Client: A tyrosine sits beside a pair of tryptophans on a helical surface of Dedicator of cytokinesis protein 1, from Thoracicalcarea.

The target sequence is MTWKRREGDRLAVAVYGWPGCVRHGLPLTVGDTVHILEESGGWYRGYTARNRHQRGIFPASYVRVKRSRLDGDGPQSRPLPAEDEVATEVTQVLREWSHRWKQLYLERDTQEVSSLWKVMHELLDWRRQLITGTLTQDQTRELRLRATAKVDWGNRSVRRRCYAAFGSGQHHYS

The starting minibinder is MNVEEFKEELKKLIEQKKEGEDAEDIFYKVMKFLDEVIEELKELQEKDDKSQSKEVQSLFKILDQAMELLLQILAQ

Structure prediction before any mutation:
């Protein structure tokens, strides 16, 4: 198996769970952010934001690669979102998730309400750390990756569950 | 804490930001305020009362305003 270096670091989000029960397998949980370092015939090699010092392989079809920038389709060596792009994305999702949180509350989905608030709380704190500027460039890069991963994970989890629950639960009260 | 107390506290937080209080300190205070609003909403949900929907809608507004305040603090 010949591993080809992927141009720059690539962010992706796990869209399926992967137990990693193969030699050098990297376990993935739905919503994990993954850093892609190498690729080979339908496989990626990299690490998760949760455990960045442990490298492993996983099927490429189990993750969705996230665009870092829209400044070109060329071979850019900047897999990380720009600081302004992260701040913008966080702002947009927090507004969207605030609306979804209220919907889940009205549906009396107590566990999802608590889970979503916890994720929003963590995302706000991560965004604060990214902006306050006390971190090194490497630490800042790592925090950006974690924040992006949490946004992607939350969007998938919240949107899927909200569609299912909202479709059966109607809000005709006023 | 009731809806009027939450409104008053939010006003104080907004004024503290305008007066130039340290951004990290005010961020923490607003986060704690949001936690308290969320907890009040959870407590109201445990009660099955008609007046609950009016209080819930007021707390939703307060939640939105506090979230916007946080995003303003983070925008520098």
């Amino acid at each position: 198996m010949t591993w080809k270096r992927r141009e720059g670091d690539r962010l992706a989000v796990a869209v399926y769970g992967w137990p990693g029960c193969v030699r050098h397998g990297l376990p993935l949980t739905v919503g994990d952010t993954v850093h892609i370092l190498e690729e080979s015939g339908g496989w990626y090699r990299g690490y998760t934001a949760r455990n960045r010092h442990q490298r492993g392989i996983f099927p490429a079809s189990y993750v969705r690669v996230k665009r870092s920038r829209l400044d070109g389709d060329g071979p850019q060596s900047r897999p990380l979102p720009a600081e302004d792009e992260v701040a913008t994305e966080v702002t947009q999702v927090l507004r969207e998730w605030s609306h979804r949180w209220k919907q889940l509350y009205l549906e009396r989905d107590t566990q999802e309400v608590s889970s979503l608030w916890k994720v929003m709380h963590e995302l706000l704190d991560w965004r604060r750390q990214l902006i306050t500027g006390t971190l090194t460039q490497d630490q800042t890069r790592e925090l950006r990756l974690r924040a992006t991963a949490k946004v992607d994970w939350g969007n998938r989890s919240v949107r899927r569950r909200c569609y299912a629950a909202f479709g059966s639960g109607q809000h005709h009260y006023s | 804490m009731n809806v009027e107390e939450f409104k008053e506290e939010l006003k104080k937080l907004i004024e503290q930001k305008k007066e130039g209080e340290d951004a990290e300190d005010i961020f923490y205070k607003v986060m704690k305020f949001l936690d308290e609003v969320i907890e009040e909403l959870k407590e109201l949900q445990e009660k099955d009362d008609k007046s609950q929907s009016k209080e819930v809608q007021s707390l939703f507004k307060i939640l939105d305003q506090a979230m916007e305040l946080l995003l303003q603090i983070l925008a520098q």

Consultant: Every structure and binding effect we discuss is computed, and none is measured.

Client: The first step makes binder mutations L41V and D64E. L41 rests against target W101 and Y105, and D64 forms a salt bridge with target K102. What happens?

Consultant: It ranks far worse than the start, with no reliable pose. Valine may be too short to reach the rings, though the longer acid could also contribute.

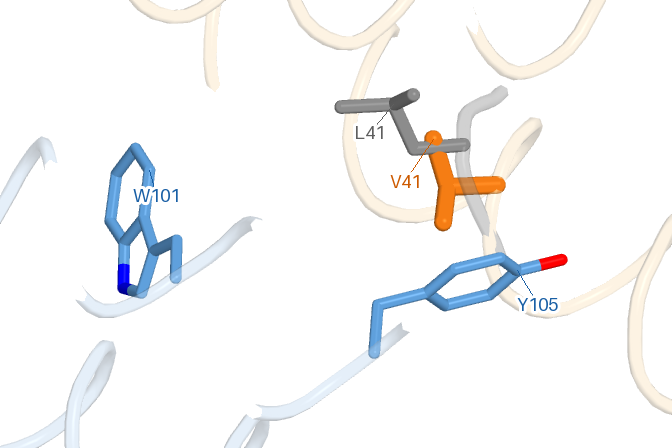
L41V beside target W101 and Y105, with the old side chain gray, the new orange and target residues blue. Dashes in these pictures mark polar contacts in a single prediction; the description keeps to bonds found in a majority of the models.

Client: And L41D with L71I? Binder L71 lies against target T91 and R95.

Consultant: Far worse, with no dependable placement. Burying aspartate's charge among aromatic rings is probably costly, but isoleucine's effect isn't separated.

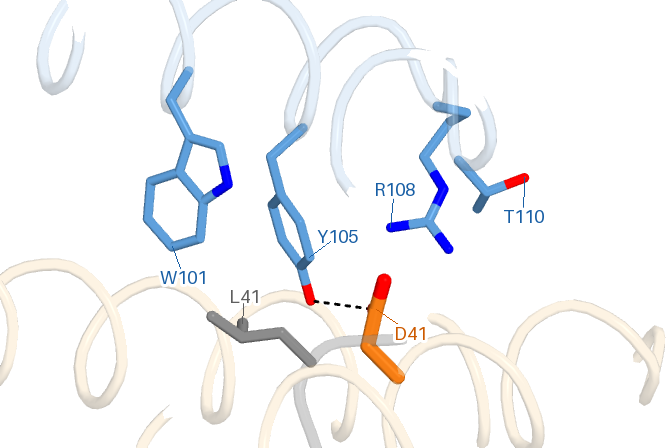
L41D with target W101, Y105, R108 and T110.

Client: What about L41N with L34F, where binder L34 touches target W117?

Consultant: That ranks far worse. The pose shifts, F34 reaches target W101 too, and N41 hydrogen-bonds to Y105 but loses W101. All three replacements suggest position 41 needs leucine's nonpolar reach, though none comes alone.

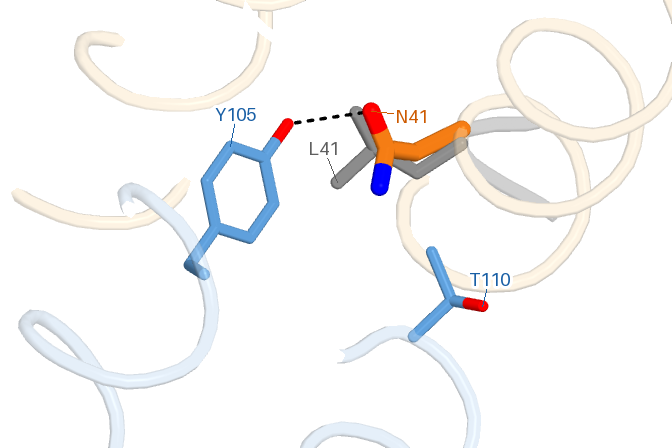
L41N near target Y105 and T110.

Client: Next come Q45L and L63F. Binder Q45 contacts and hydrogen-bonds to target Y105 and R108, while L63 touches target W101.

Consultant: This ranks better and becomes the working design. L45 lies against Y105 and R108, with backbone hydrogen bonds to both, and F63 meets target S98 and W117. Either mutation might improve the nonpolar fit.

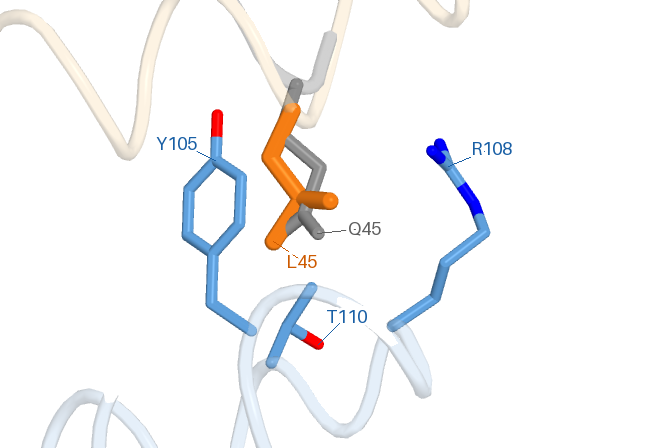
Q45L beside target Y105, R108 and T110.

Client: From there, F27K and M31F? Binder F27 covers target L124, D125 and R128, and M31 meets target H121 and L124.

Consultant: The pair ranks far worse and has no trustworthy pose. Lysine may repel R128, and rigid phenylalanine may not fit where methionine bends.

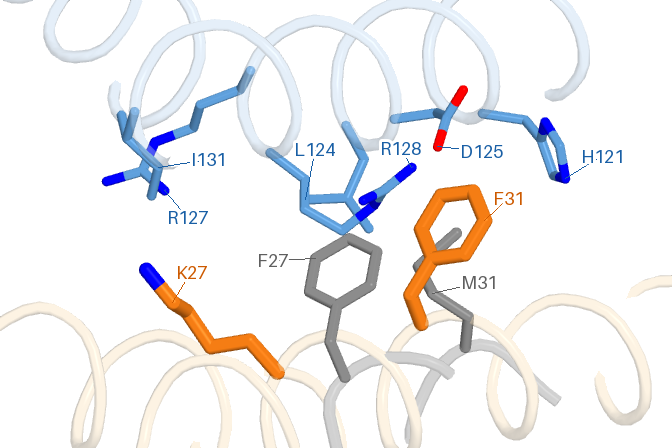
M31F and F27K with target H121, L124, D125 and R128.

Client: How about I38R and L71A? Binder I38 nestles against target W101 and W117, and L71 against target T91 and R95.

Consultant: Far worse, without a convincing pose. Arginine probably crowds the tryptophans with a charged group, while alanine gives up packing surface.

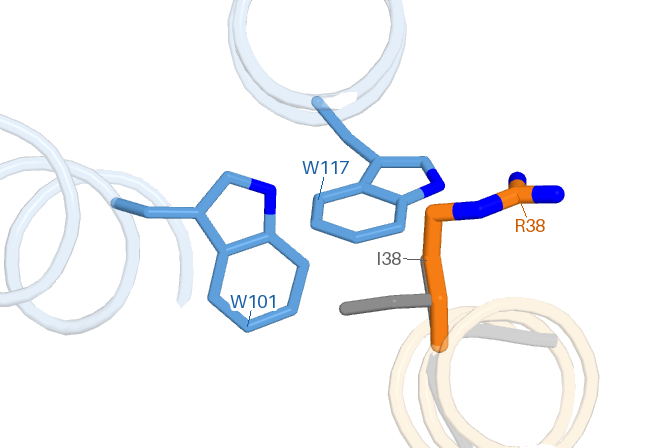
I38R overlaid on the earlier pose, by target W101 and W117.

Client: And L45V with F60V? Binder L45 contacts target Y105 and R108, while F60 spans target K102, Y105 and L106.

Consultant: The ranking is far worse, and the placement is uncertain. Valines are smaller and less comfortable in helices, so coverage of Y105 may suffer.

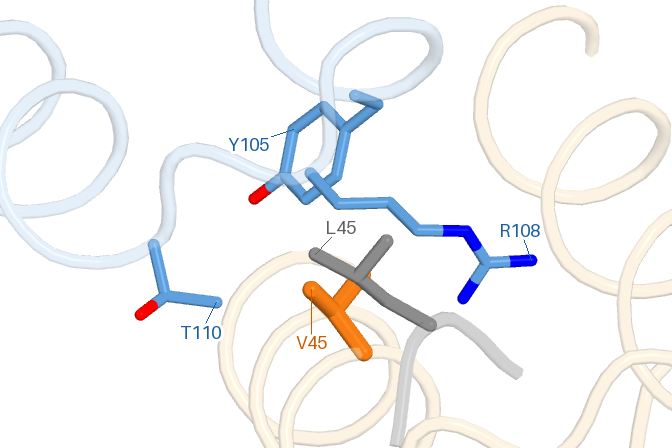
L45V near target Y105, R108 and T110.

Client: What of D35N and L44D? Binder D35 hydrogen-bonds to target W117, and L44 only grazes target Y105.

Consultant: It ranks about the same, so the working design stays. N35 hydrogen-bonds to target W117 and H121, and D44 remains peripheral. Position 35 seems not to need its charge.

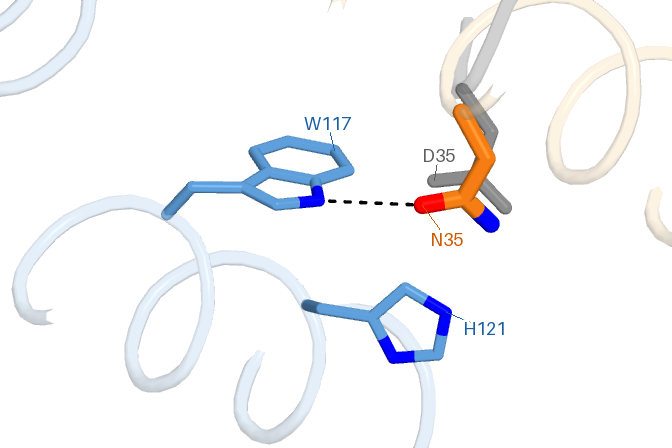
D35N with target W117 and H121.

Client: Next, E24D and M67N. Binder E24 pairs with target R128, and M67 leans on target M120 and L124.

Consultant: This step ranks worse. D24 keeps the salt bridge, but N67 merely brushes target S98, so lost hydrophobic packing is the likelier cause.

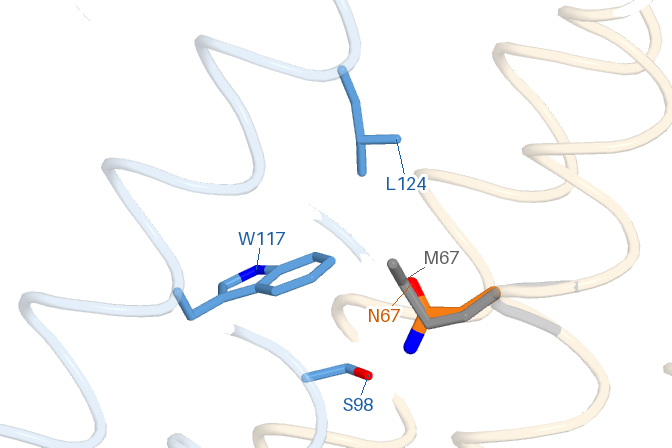
M67N among target S98, W117 and L124.

Client: How do L45F and E68K fare? Binder L45 sits by target Y105 and R108, while E68 has no stable contact in the working design.

Consultant: They rank worse. F45 also reaches target T110 but loses the backbone hydrogen bonds. The ring may be too bulky, or K68 may disfavor nearby target R95.

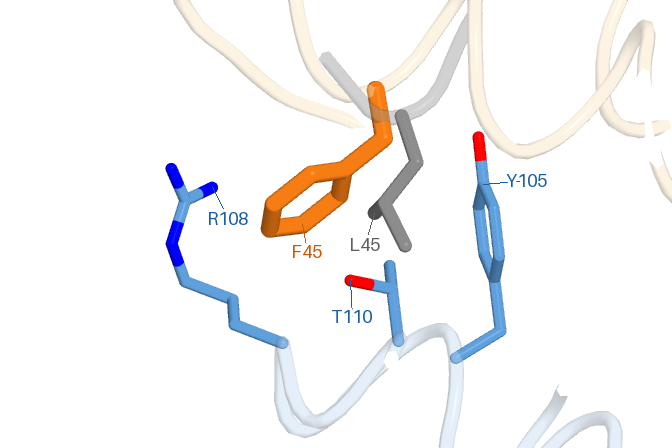
L45F beside target Y105, R108 and T110.

Client: And L71D with Q72R? Binder L71 meets target T91 and R95, and Q72 has no regular partner.

Consultant: Far worse, and no clear pose emerges. Aspartate could attract R95, but probably cannot replace leucine's packing.

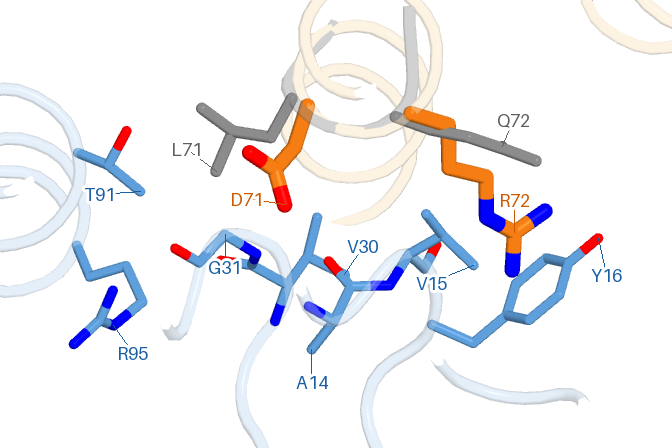
L71D and Q72R overlaid on the earlier pose, with target residues including T91 and R95.

Client: What about F60G and E68Q, changing the binder's ring against target K102, Y105 and L106, plus that unpaired glutamate?

Consultant: The variant ranks far worse. G60 hardly reaches target W101 and Y105, Q68 skims S98, and backbone hydrogen bonds to Y105 disappear. Glycine likely leaves a cavity and loosens the helix.

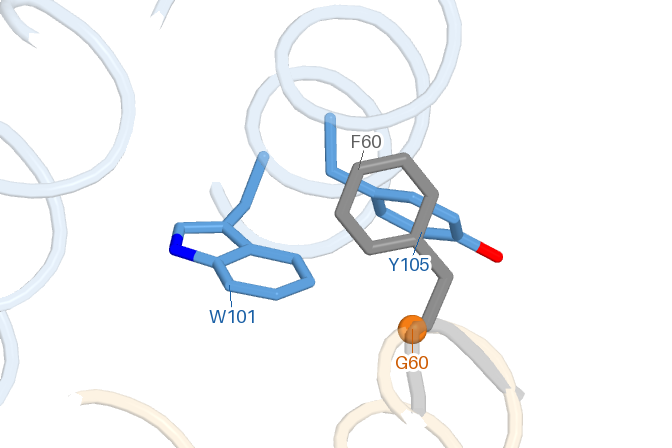
F60G near target W101 and Y105.

Client: Then M31L and D35L? Binder M31 touches target H121 and L124, and D35 hydrogen-bonds to target W117.

Consultant: These rank far worse. The binder shifts, and neither leucine holds a contact. Since asparagine is tolerated at 35, losing the hydrogen bond may matter, as may losing methionine's flexibility.

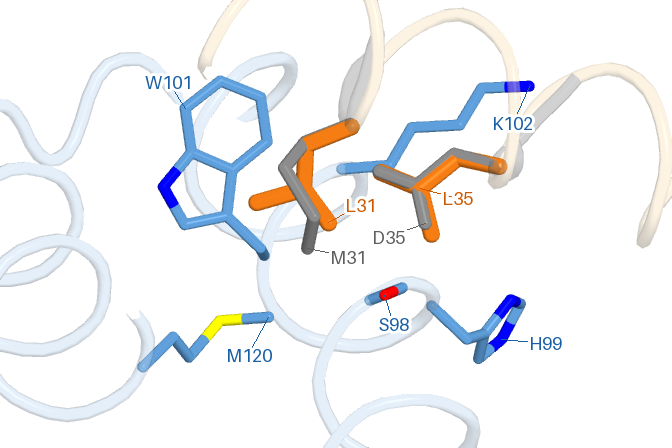
M31L and D35L with target S98, H99, W101, K102 and M120.

Client: And K42E with F60E? Binder K42 hydrogen-bonds to target S114, and F60 covers the patch around target Y105.

Consultant: Far worse, with no credible pose. Like valine and glycine, glutamate probably cannot replace the ring's packing, though the charge reversal at 42 may contribute.

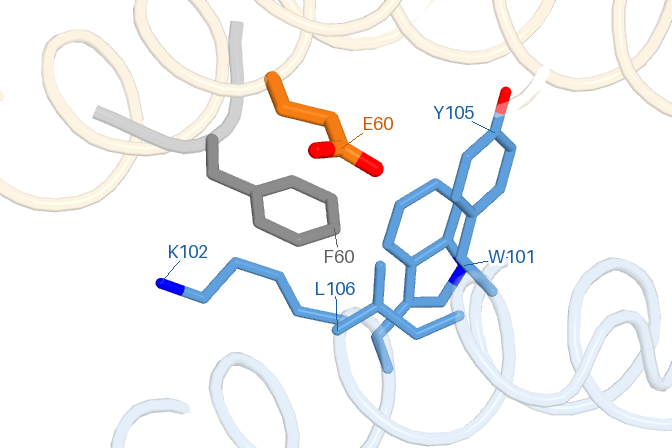
F60E among target W101, K102, Y105 and L106.

Client: What about D64S and E68Q? Of these binder acids, only D64 has a steady partner, target K102.

Consultant: Together they rank far worse. Neither new residue holds the target. The lost salt bridge is a plausible cause, but E68Q is never tested alone.

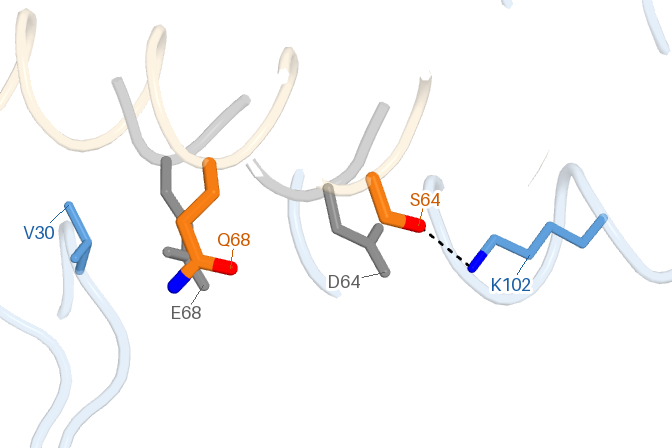
D64S and E68Q with target V30 and K102.

Client: Next are F6I and I38V. Binder F6 has no lasting target contact, and I38 touches target W101 and W117.

Consultant: The pair ranks better, and both mutations join the working design. V38 keeps both tryptophans, while binder F60 and F63 gain W101 and L71 gains a backbone hydrogen bond to target R127. Valine may allow a closer fit, though F6I could act within the binder's fold.

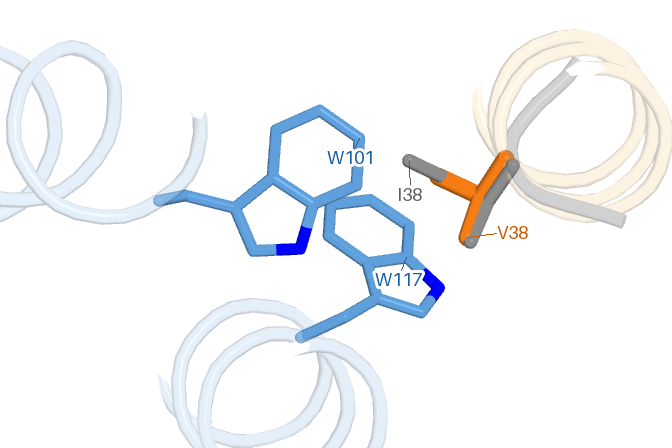
I38V beside target W101 and W117.

Client: How about L74F and Q76N in the binder's tail? L74 touches target R128, and Q76 has no steady partner.

Consultant: The ranking is essentially unchanged, so neither is kept. F74 adds target R127, I131 and T132, and N76 reaches target E83, D84, T88 and I131. These contacts don't explain the lack of gain.

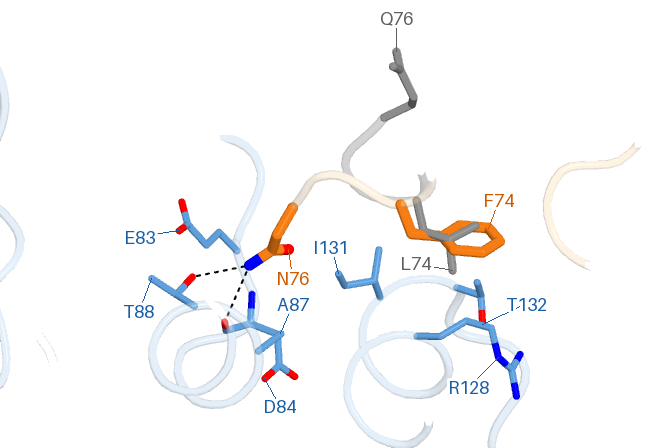
L74F and Q76N with target E83, D84, T88, R128, I131 and T132.

Client: And D48N with Q65K? Binder D48, in a loop, forms a salt bridge with target R108, while Q65 holds no target residue.

Consultant: That ranks far worse. N48 hydrogen-bonds to R108 without the charge pairing, and K65 finds no partner. Both make the binder more positive, which may suit this arginine-rich site poorly.

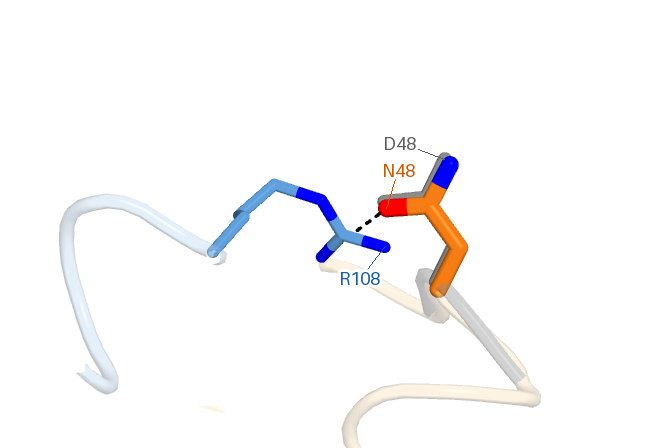
D48N beside target R108.

Client: Which design is best overall?

Consultant: The one carrying F6I, I38V, Q45L and L63F, which ranks far better than the start in predicted binding.

Its sequence is MNVEEIKEELKKLIEQKKEGEDAEDIFYKVMKFLDEVVEELKELLEKDDKSQSKEVQSLFKIFDQAMELLLQILAQ

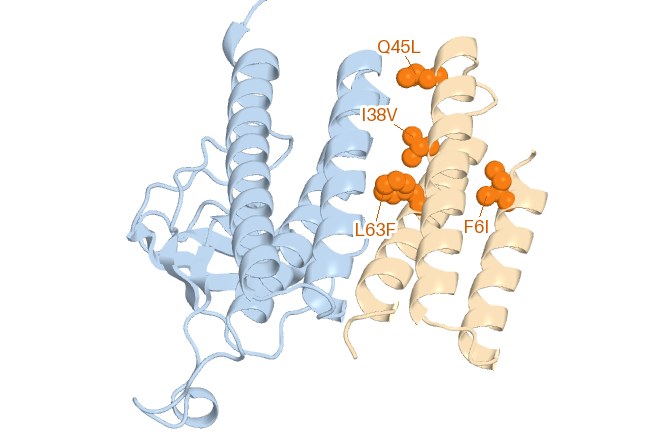
The final complex, with the target pale blue, the binder pale orange and the mutated side chains as orange spheres.

Client: What does this target want from a binder?

Consultant: The predictions favor nonpolar side chains fitted around target W101, Y105 and W117: leucines at binder positions 41 and 45, compact valine at 38, and phenylalanines at 60 and 63. Binder F27, M31 and M67 extend that surface over target L124, and binder L71 covers target T91 and R95.

Around this core, they favor a hydrogen-bonding side chain at binder position 35, and acids at 24, 48 and 64 facing target R128, R108 and K102. They disfavor charged or polar residues at the packing positions, shrinking 41 or 60, and neutralizing 48 or 64. Because the mutations come in pairs, each single-position preference remains an inference.